Target, a Trm112 family protein from Calditrichota: MPIAEELLNILCCPESRQDLRPMTPDELEKLNKLIHETQLTYRDGSAIETPLEEALITVDESRVYAIRENIPVMLIDKIIDLTDGWRSV

Starting nanobody (VHH): QVQLQESGGGLVQAGGSLRLSCAASGSTSFVLMDDWDRQAPGKQRELVATIVFFGQTNYADSVKGRFTISRDNAKNTVYLQMNSLKPEDTAVYYCNAAIAIDSTRREDYWGQGTQVTVSS

Folding the sequences together gives this model.
Amino acid sequence: MPIAEELLNILCCPESRQDLRPMTPDELEKLNKLIHETQLTYRDGSAIETPLEEALITVDESRVYAIRENIPVMLIDKIIDLTDGWRSV
Amino acid sequence: QVQLQESGGGLVQAGGSLRLSCAASGSTSFVLMDDWDRQAPGKQRELVATIVFFGQTNYADSVKGRFTISRDNAKNTVYLQMNSLKPEDTAVYYCNAAIAIDSTRREDYWGQGTQVTVSS
Repeated sequence: MPIAEELLNILCCPESRQDLRPMTPDELEKLNKLIHETQLTYRDGSAIETPLEEALITVDESRVYAIRENIPVMLIDKIIDLTDGWRSV
Repeated sequence: QVQLQESGGGLVQAGGSLRLSCAASGSTSFVLMDDWDRQAPGKQRELVATIVFFGQTNYADSVKGRFTISRDNAKNTVYLQMNSLKPEDTAVYYCNAAIAIDSTRREDYWGQGTQVTVSS
């Protein structure tokens, strides 16, 4: 059963409590390119083995949580950390 | 409209256990996430544990393997089981809840805190 789309818009970050929002398709394309080109990992160092098809991002754009099989992976160890300027890649 | 009340704190010797409870009253709404924070004297508040409504949990490194967060949805109560307690765990423990008021709004609530004191 898919998670209700409206619920995704009111989740908060388990680490910082910031609001989360779904990433746009354009943002996901850029993120997947960045992951491939820089071999970006999850916070725990594990590989991101499949491209992200859906994700949530904090409003400050510093933390990404993957959505896998319609379930947000809201694990702090599985944050994808982003640096300032990641969109300019 | 929603009130959170912590209980279960107290004095315990190192190596002991306590179980904290946080009961929500006045809520029939959907709880998105619960967490426990703690604040020791002179220190900043730190995250201890979270539980998301999907059942996913997170723990601070300092408590992994010793503490367990859980939730009883029927009682609107979240628990923190604290085992193998250390003097460094001494703090005021606060529960927090992020609650969906409706499909478009989330409100965050904080409890007043419960003291945990671990003697050596």

The site on the target combined the helical residues E6, L7 and I10 with two loop stretches, L11 to D19 and I71 to D77. It offered hydrophobic side chains, exposed backbone and several charges. Numbering is sequential along each chain and follows no antibody scheme. All structures and binding effects here came from computation, with nothing measured. Each step was compared with the working design, the best one up to that point, which changed only where noted.

The first step, V52L+T57A in CDR2, sent computed binding down sharply. L52 lay against target M74 as the valine had, position 57 still only grazed target L75, and binder F30 picked up packing on target L7. These contacts did not explain so large a drop.

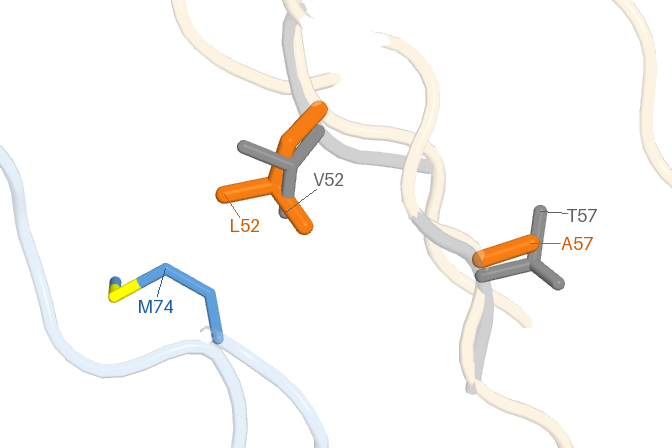
V52L+T57A near target M74, with old side chains in gray, new ones in orange and target residues in blue. Only one of the repeated predictions is pictured each time, with dashes for its possible hydrogen bonds; some don't hold up in repeat predictions, and the text doesn't count them.

T50L+R105L ranked lower. In CDR2, the leucine turned a glancing contact with target P14 into real packing, while position 105 in CDR3 remained at the fringe of target I10. The added hydrophobic contact brought no net benefit, for reasons the contacts left unclear.

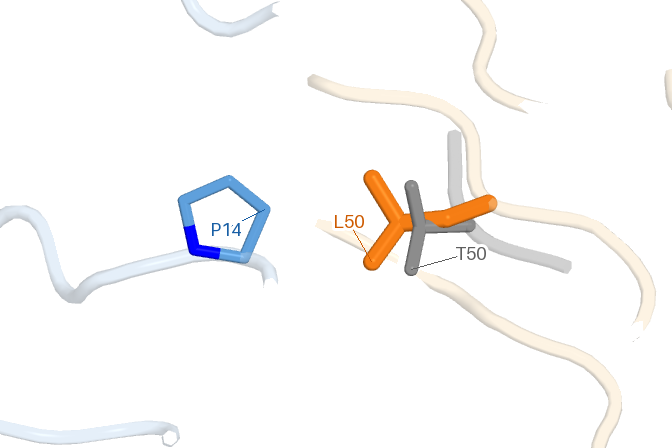
T50L beside target P14.

With D35N+S103G, computed binding hardly moved. The CDR1 asparagine gave up the aspartate's salt bridge to target R17, and the CDR3 glycine gave up the serine's hydrogen bond and packing with target E6. Both interactions therefore seemed dispensable, perhaps because polar groups pay for such contacts by shedding water.

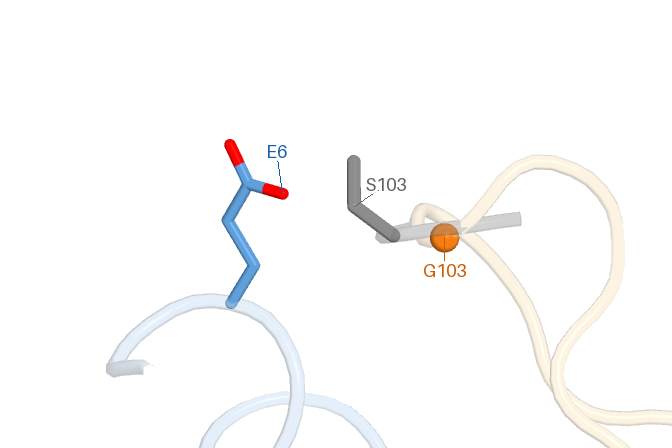
S103G beside target E6.

M33R+V52L was predicted to destabilize the complex severely. M33 in CDR1 had rested on target C12 and P14, and V52 on target M74, but the variant could not be placed reliably on the target. A charge on that nonpolar patch was a plausible problem, although V52L had also been part of the first large drop.

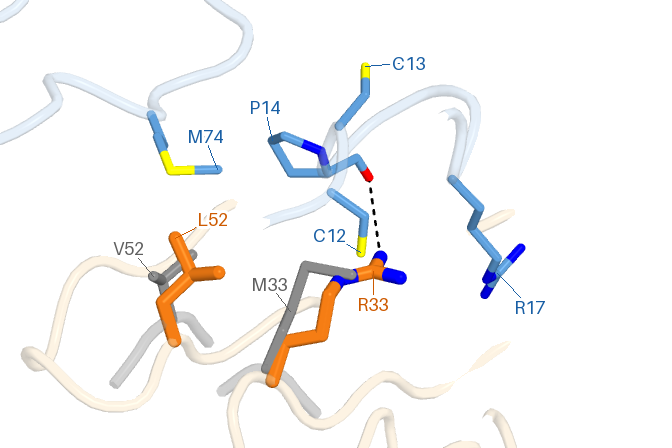
M33R+V52L with target C12, C13, P14, R17 and M74.

Computed binding went down with L32V+D102W. In CDR1, the shorter valine traded target L7 for L11 while keeping I10, which binder F30 now also reached. The CDR3 tryptophan found no lasting contact where the aspartate had brushed target I10, and neighboring S103 stopped packing on target E6. Either substitution could have been responsible.

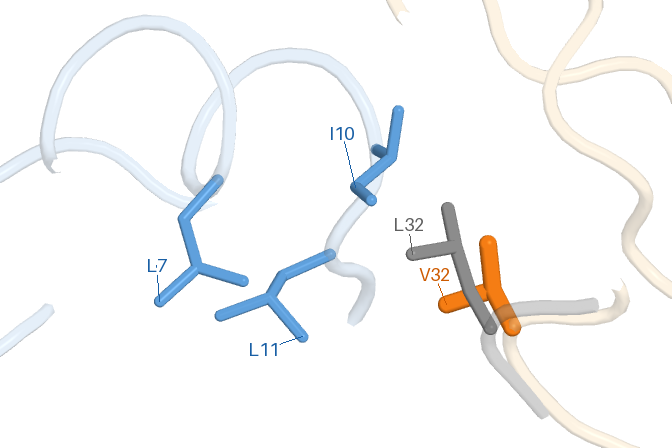
L32V with target L7, I10 and L11.

N96R+S103D, both in CDR3, left the ranking about level. R96 packed on target R17, which the asparagine had only skimmed, and D103 stayed against target E6 without the serine's hydrogen bond. Both put like charges close together. Solvent may have screened the repulsion, or extra packing, including binder L32 on target L11, may have offset it.

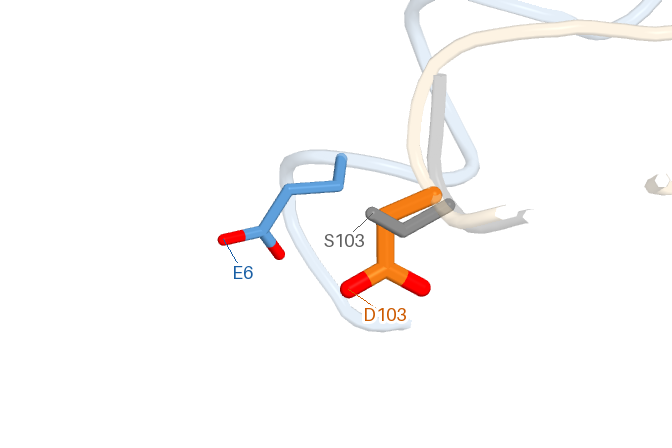
S103D next to target E6.

F30P+R106S ranked far lower. R106 in CDR3 had hydrogen-bonded to the backbone of target I10 and L11, packed on I10 and C12, and formed a salt bridge with D19. Serine kept only a faint touch on I10, and the CDR1 proline lost the phenylalanine's slight contact with target L7. The nanobody shifted, taking M33 off target C12 and F54 off target I3. Losing arginine's long reach and polar tip was the likelier cause, though proline could also have distorted its loop.

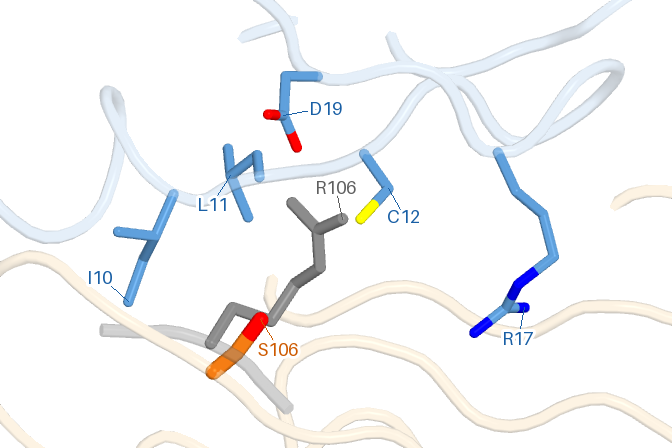
R106S with target I10, L11, C12, R17 and D19.

M33Y+V52I lowered computed binding. The tyrosine kept the methionine's packing on target C12 and P14, reached L11 and hydrogen-bonded to the C12 backbone, while I52 stayed on target M74. The richer contacts did not account for the result. Every step that enlarged V52 had now lost ground, hinting at limited room there.

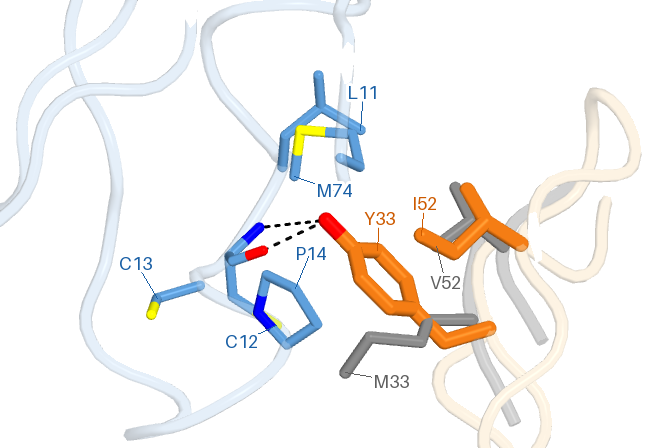
M33Y+V52I with target L11, C12, C13, P14 and M74.

The CDR1 pair T28N+L32I was predicted to destabilize the complex. Position 28 had no consistent target contact with either residue, whereas I32 held target I10 but let go of L7. As with valine earlier, branching close to the backbone may have suited this helix face less well than leucine's shape.

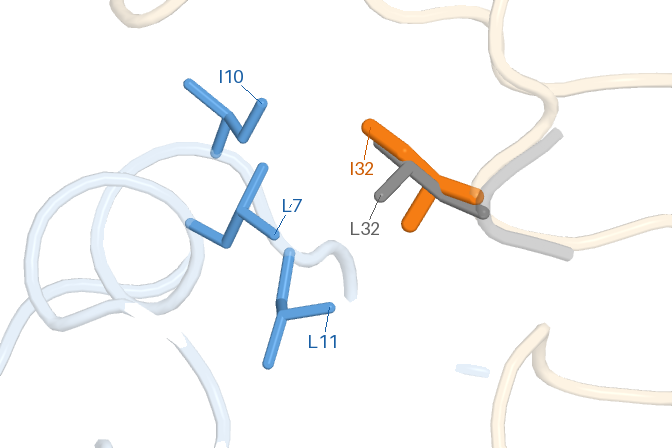
L32I with target L7, I10 and L11.

D35G+D102R raised computed binding and became the working design. G35 lost the salt bridge to target R17 and only skimmed it, but binder N96 gained a hydrogen bond to that arginine. R102 made no persistent contact where the aspartate had grazed target I10. With binder D37 already paired to R17, a second acid may have been redundant. Both substitutions also made the nanobody more positive, which might have suited the target's acidic residues, and neither could be credited alone.

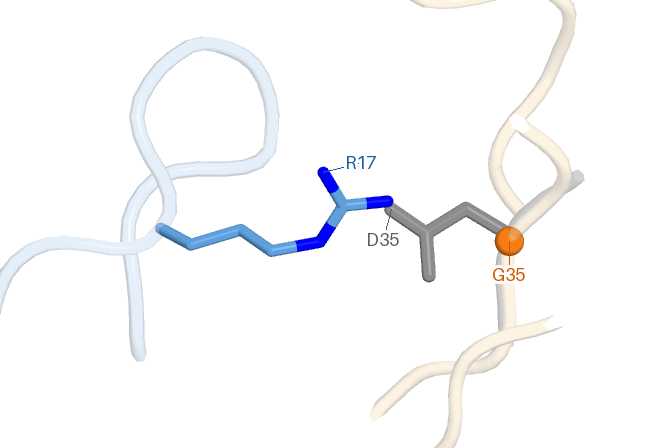
D35G beside target R17.

Computed binding fell steeply with M33I+I99R. The isoleucine lost the methionine's hold on target C12 and P14, and position 99 in CDR3 had no stable contact before or after. The binding position shifted, with binder F54 leaving target M74 and F53 settling on target L7. This suggested that methionine's long, flexible chain helped seat the nanobody, although an indirect effect of R99 remained possible.

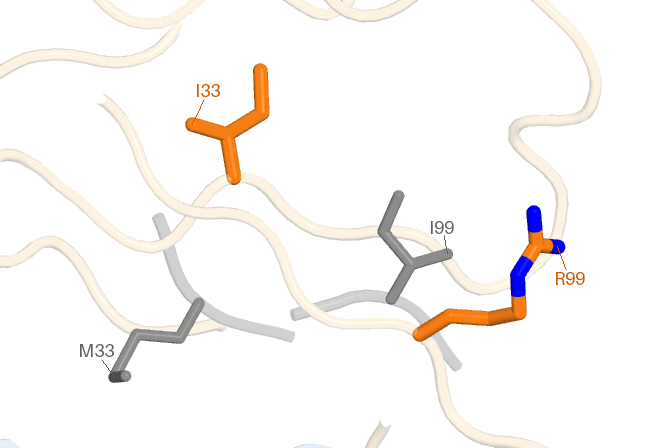
M33I+I99R, with the old binder laid onto the new pose and no target residue near enough to draw.

M33Y+Q56F ranked below the working design. Y33 packed on target L11, C12 and M74 and bonded to the C12 backbone, but left P14. In CDR2, Q56 had hydrogen-bonded to the backbone of target P72 and M74 and packed on L75. Phenylalanine replaced those bonds with packing on I71, V73, M74 and L75, while binder L32 and F53 gained contact with target L7. A ring cannot satisfy backbone polar groups as an amide does, which may have outweighed the extra packing.

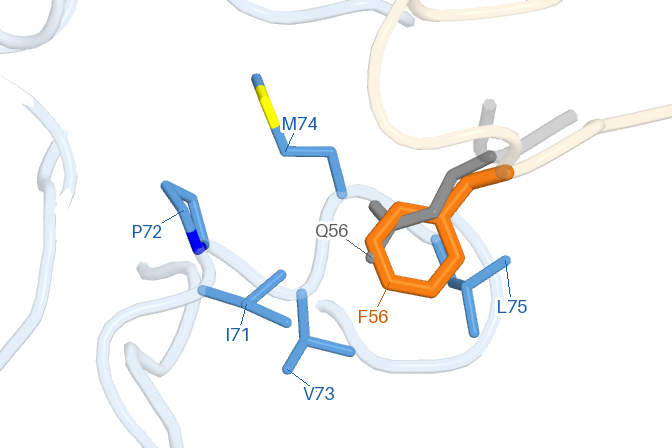
Q56F with target I71, P72, V73, M74 and L75.

For L32W+S103W, the prediction was a less stable complex. W32 moved from target I10 to L11, C12 and M74, adding a hydrogen bond to the C12 backbone, and W103 packed on target I10 instead of E6. Meanwhile, binder M33 lost target C12 and F54 lost target M74, so the large ring at 32 appeared to displace existing contacts.

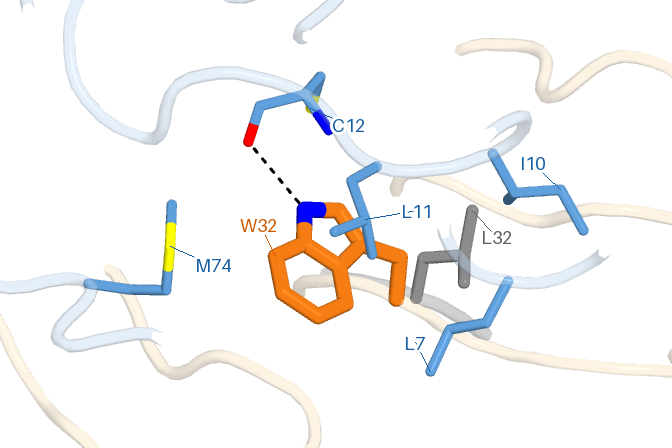
L32W with target L7, I10, L11, C12 and M74.

L32H+N58V brought a large fall in computed binding. L32 had packed on target I10, and N58 in CDR2 had hydrogen-bonded to the backbone of target M74 and I76 while packing on L75 and I76. No dependable binding arrangement emerged for the variant. Valine's side chain could not make those bonds, and histidine was more polar than leucine, so both may have contributed.

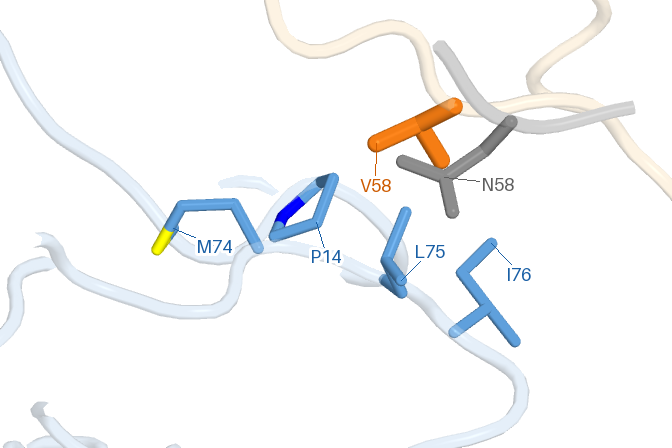
N58V with target P14, M74, L75 and I76.

T28S+I99L made no appreciable difference to the ranking. Neither the CDR1 nor the CDR3 position touched the target consistently, before or after, as fitted a neutral result for conservative substitutions.

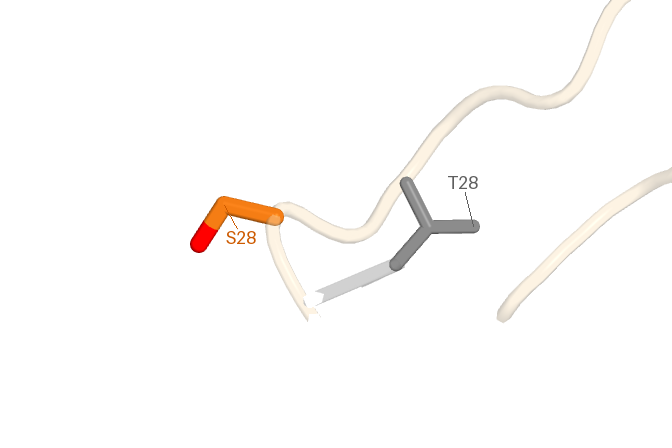
T28S, with no target residue close enough to show.

T50Y+Q56V ranked much lower. Y50 packed on target R17 and hydrogen-bonded to it, where threonine had only brushed P14 and R17. V56 packed on target M74 and L75 but lost the glutamine's backbone bonds. Binder F53 gained target L7, and M33 lost target C12. This was consistent with position 56 needing its amide, though bulk at 50 had also accompanied an earlier decline.

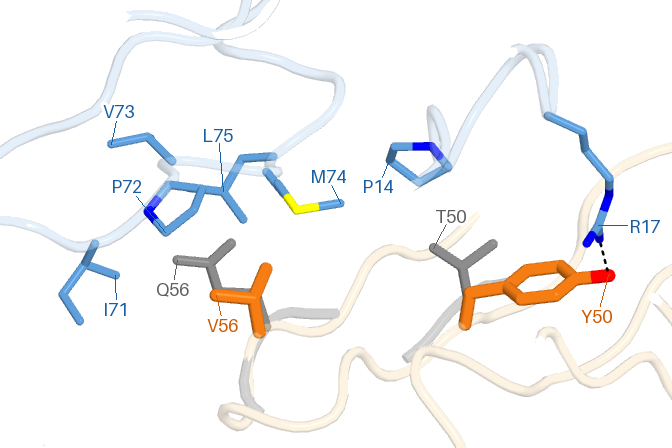
T50Y+Q56V with target P14, R17 and I71 to L75.

F54G+N58T, both in CDR2, was predicted to destabilize the complex greatly. Glycine removed the ring that had packed on target I3, P72 and M74. T58 lay against target P14 and I76 without the asparagine's backbone bonds. Binder Q56 also lost its bond to target P72, and framework K64 its salt bridge to target D77. New contacts, binder L47 on target R17 and a bond from T50 to the target P14 backbone, apparently could not make up for loosening this whole edge.

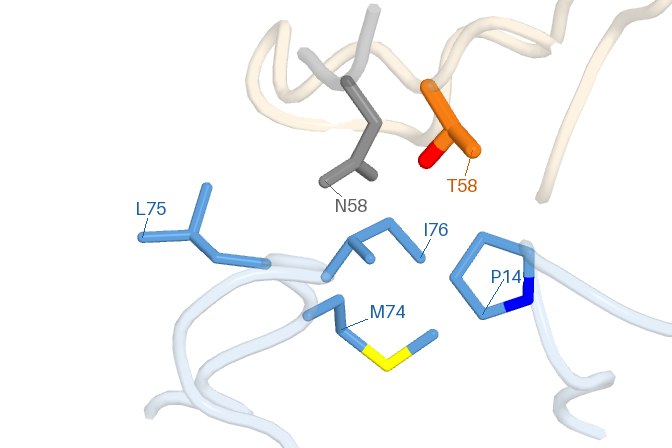
N58T with target P14, M74, L75 and I76.

Computed binding went up with G35A+F53L, and both substitutions were kept. A35, like the glycine, only skimmed target R17. In CDR2, L53 packed on target L7 where the phenylalanine had just grazed L7 and L11, and neighboring F54 gained packing on target L11. Leucine may have fitted the helix better, and alanine may have steadied the binder's backbone, but their contributions were not separated.

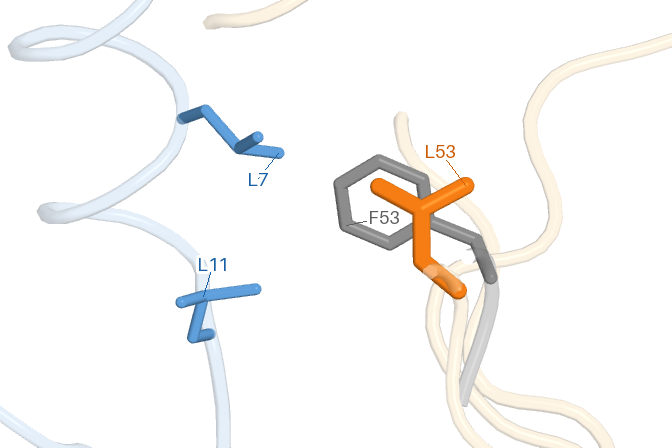
F53L with target L7 and L11.

That design was the best overall. It differed from the start by D35A+F53L+D102R, ranked above it and had a confidently predicted interface.

Final nanobody: QVQLQESGGGLVQAGGSLRLSCAASGSTSFVLMDAWDRQAPGKQRELVATIVLFGQTNYADSVKGRFTISRDNAKNTVYLQMNSLKPEDTAVYYCNAAIAIRSTRREDYWGQGTQVTVSS

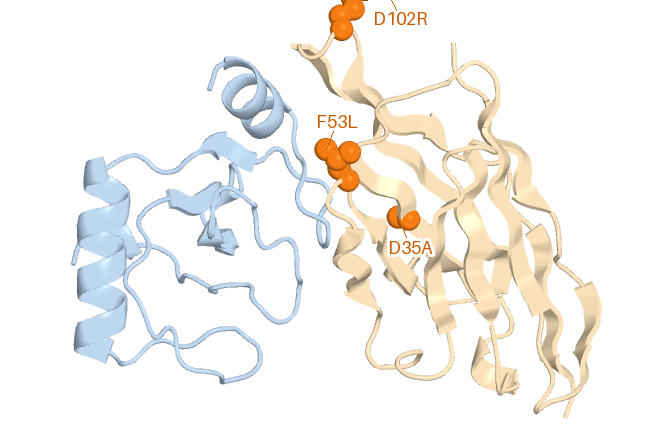
The final complex, with the target in pale blue, the binder in pale orange and side chains that differ from the start as orange spheres.

Because substitutions came in pairs, the preferences at single positions remained inferences. The predictions favored well-fitted hydrophobic side chains at the center: binder L32 on target I10, F30 and L53 on L7, flexible M33 on C12 and P14, compact V52 on M74, and aromatic F54 across L11, I71, P72 and M74.

Around these, they favored polar side chains able to reach the target's backbone: Q56 to P72, N58 to M74 and I76, and R106 to I10 and L11, with its salt bridge to D19. Binder K64 paired with target D77, while D37, N96 and W110 surrounded target R17, leaving position 35 best served by a small, uncharged residue.

The substitutions to avoid, by these predictions, were those that removed the amides at 56 and 58, the ring at 54 or the arginine at 106, replaced L32 or M33, or added bulk at 50 or 52. Extra packing repeatedly accompanied lower computed binding, so the predictions favored a close fit with the backbone hydrogen bonds preserved.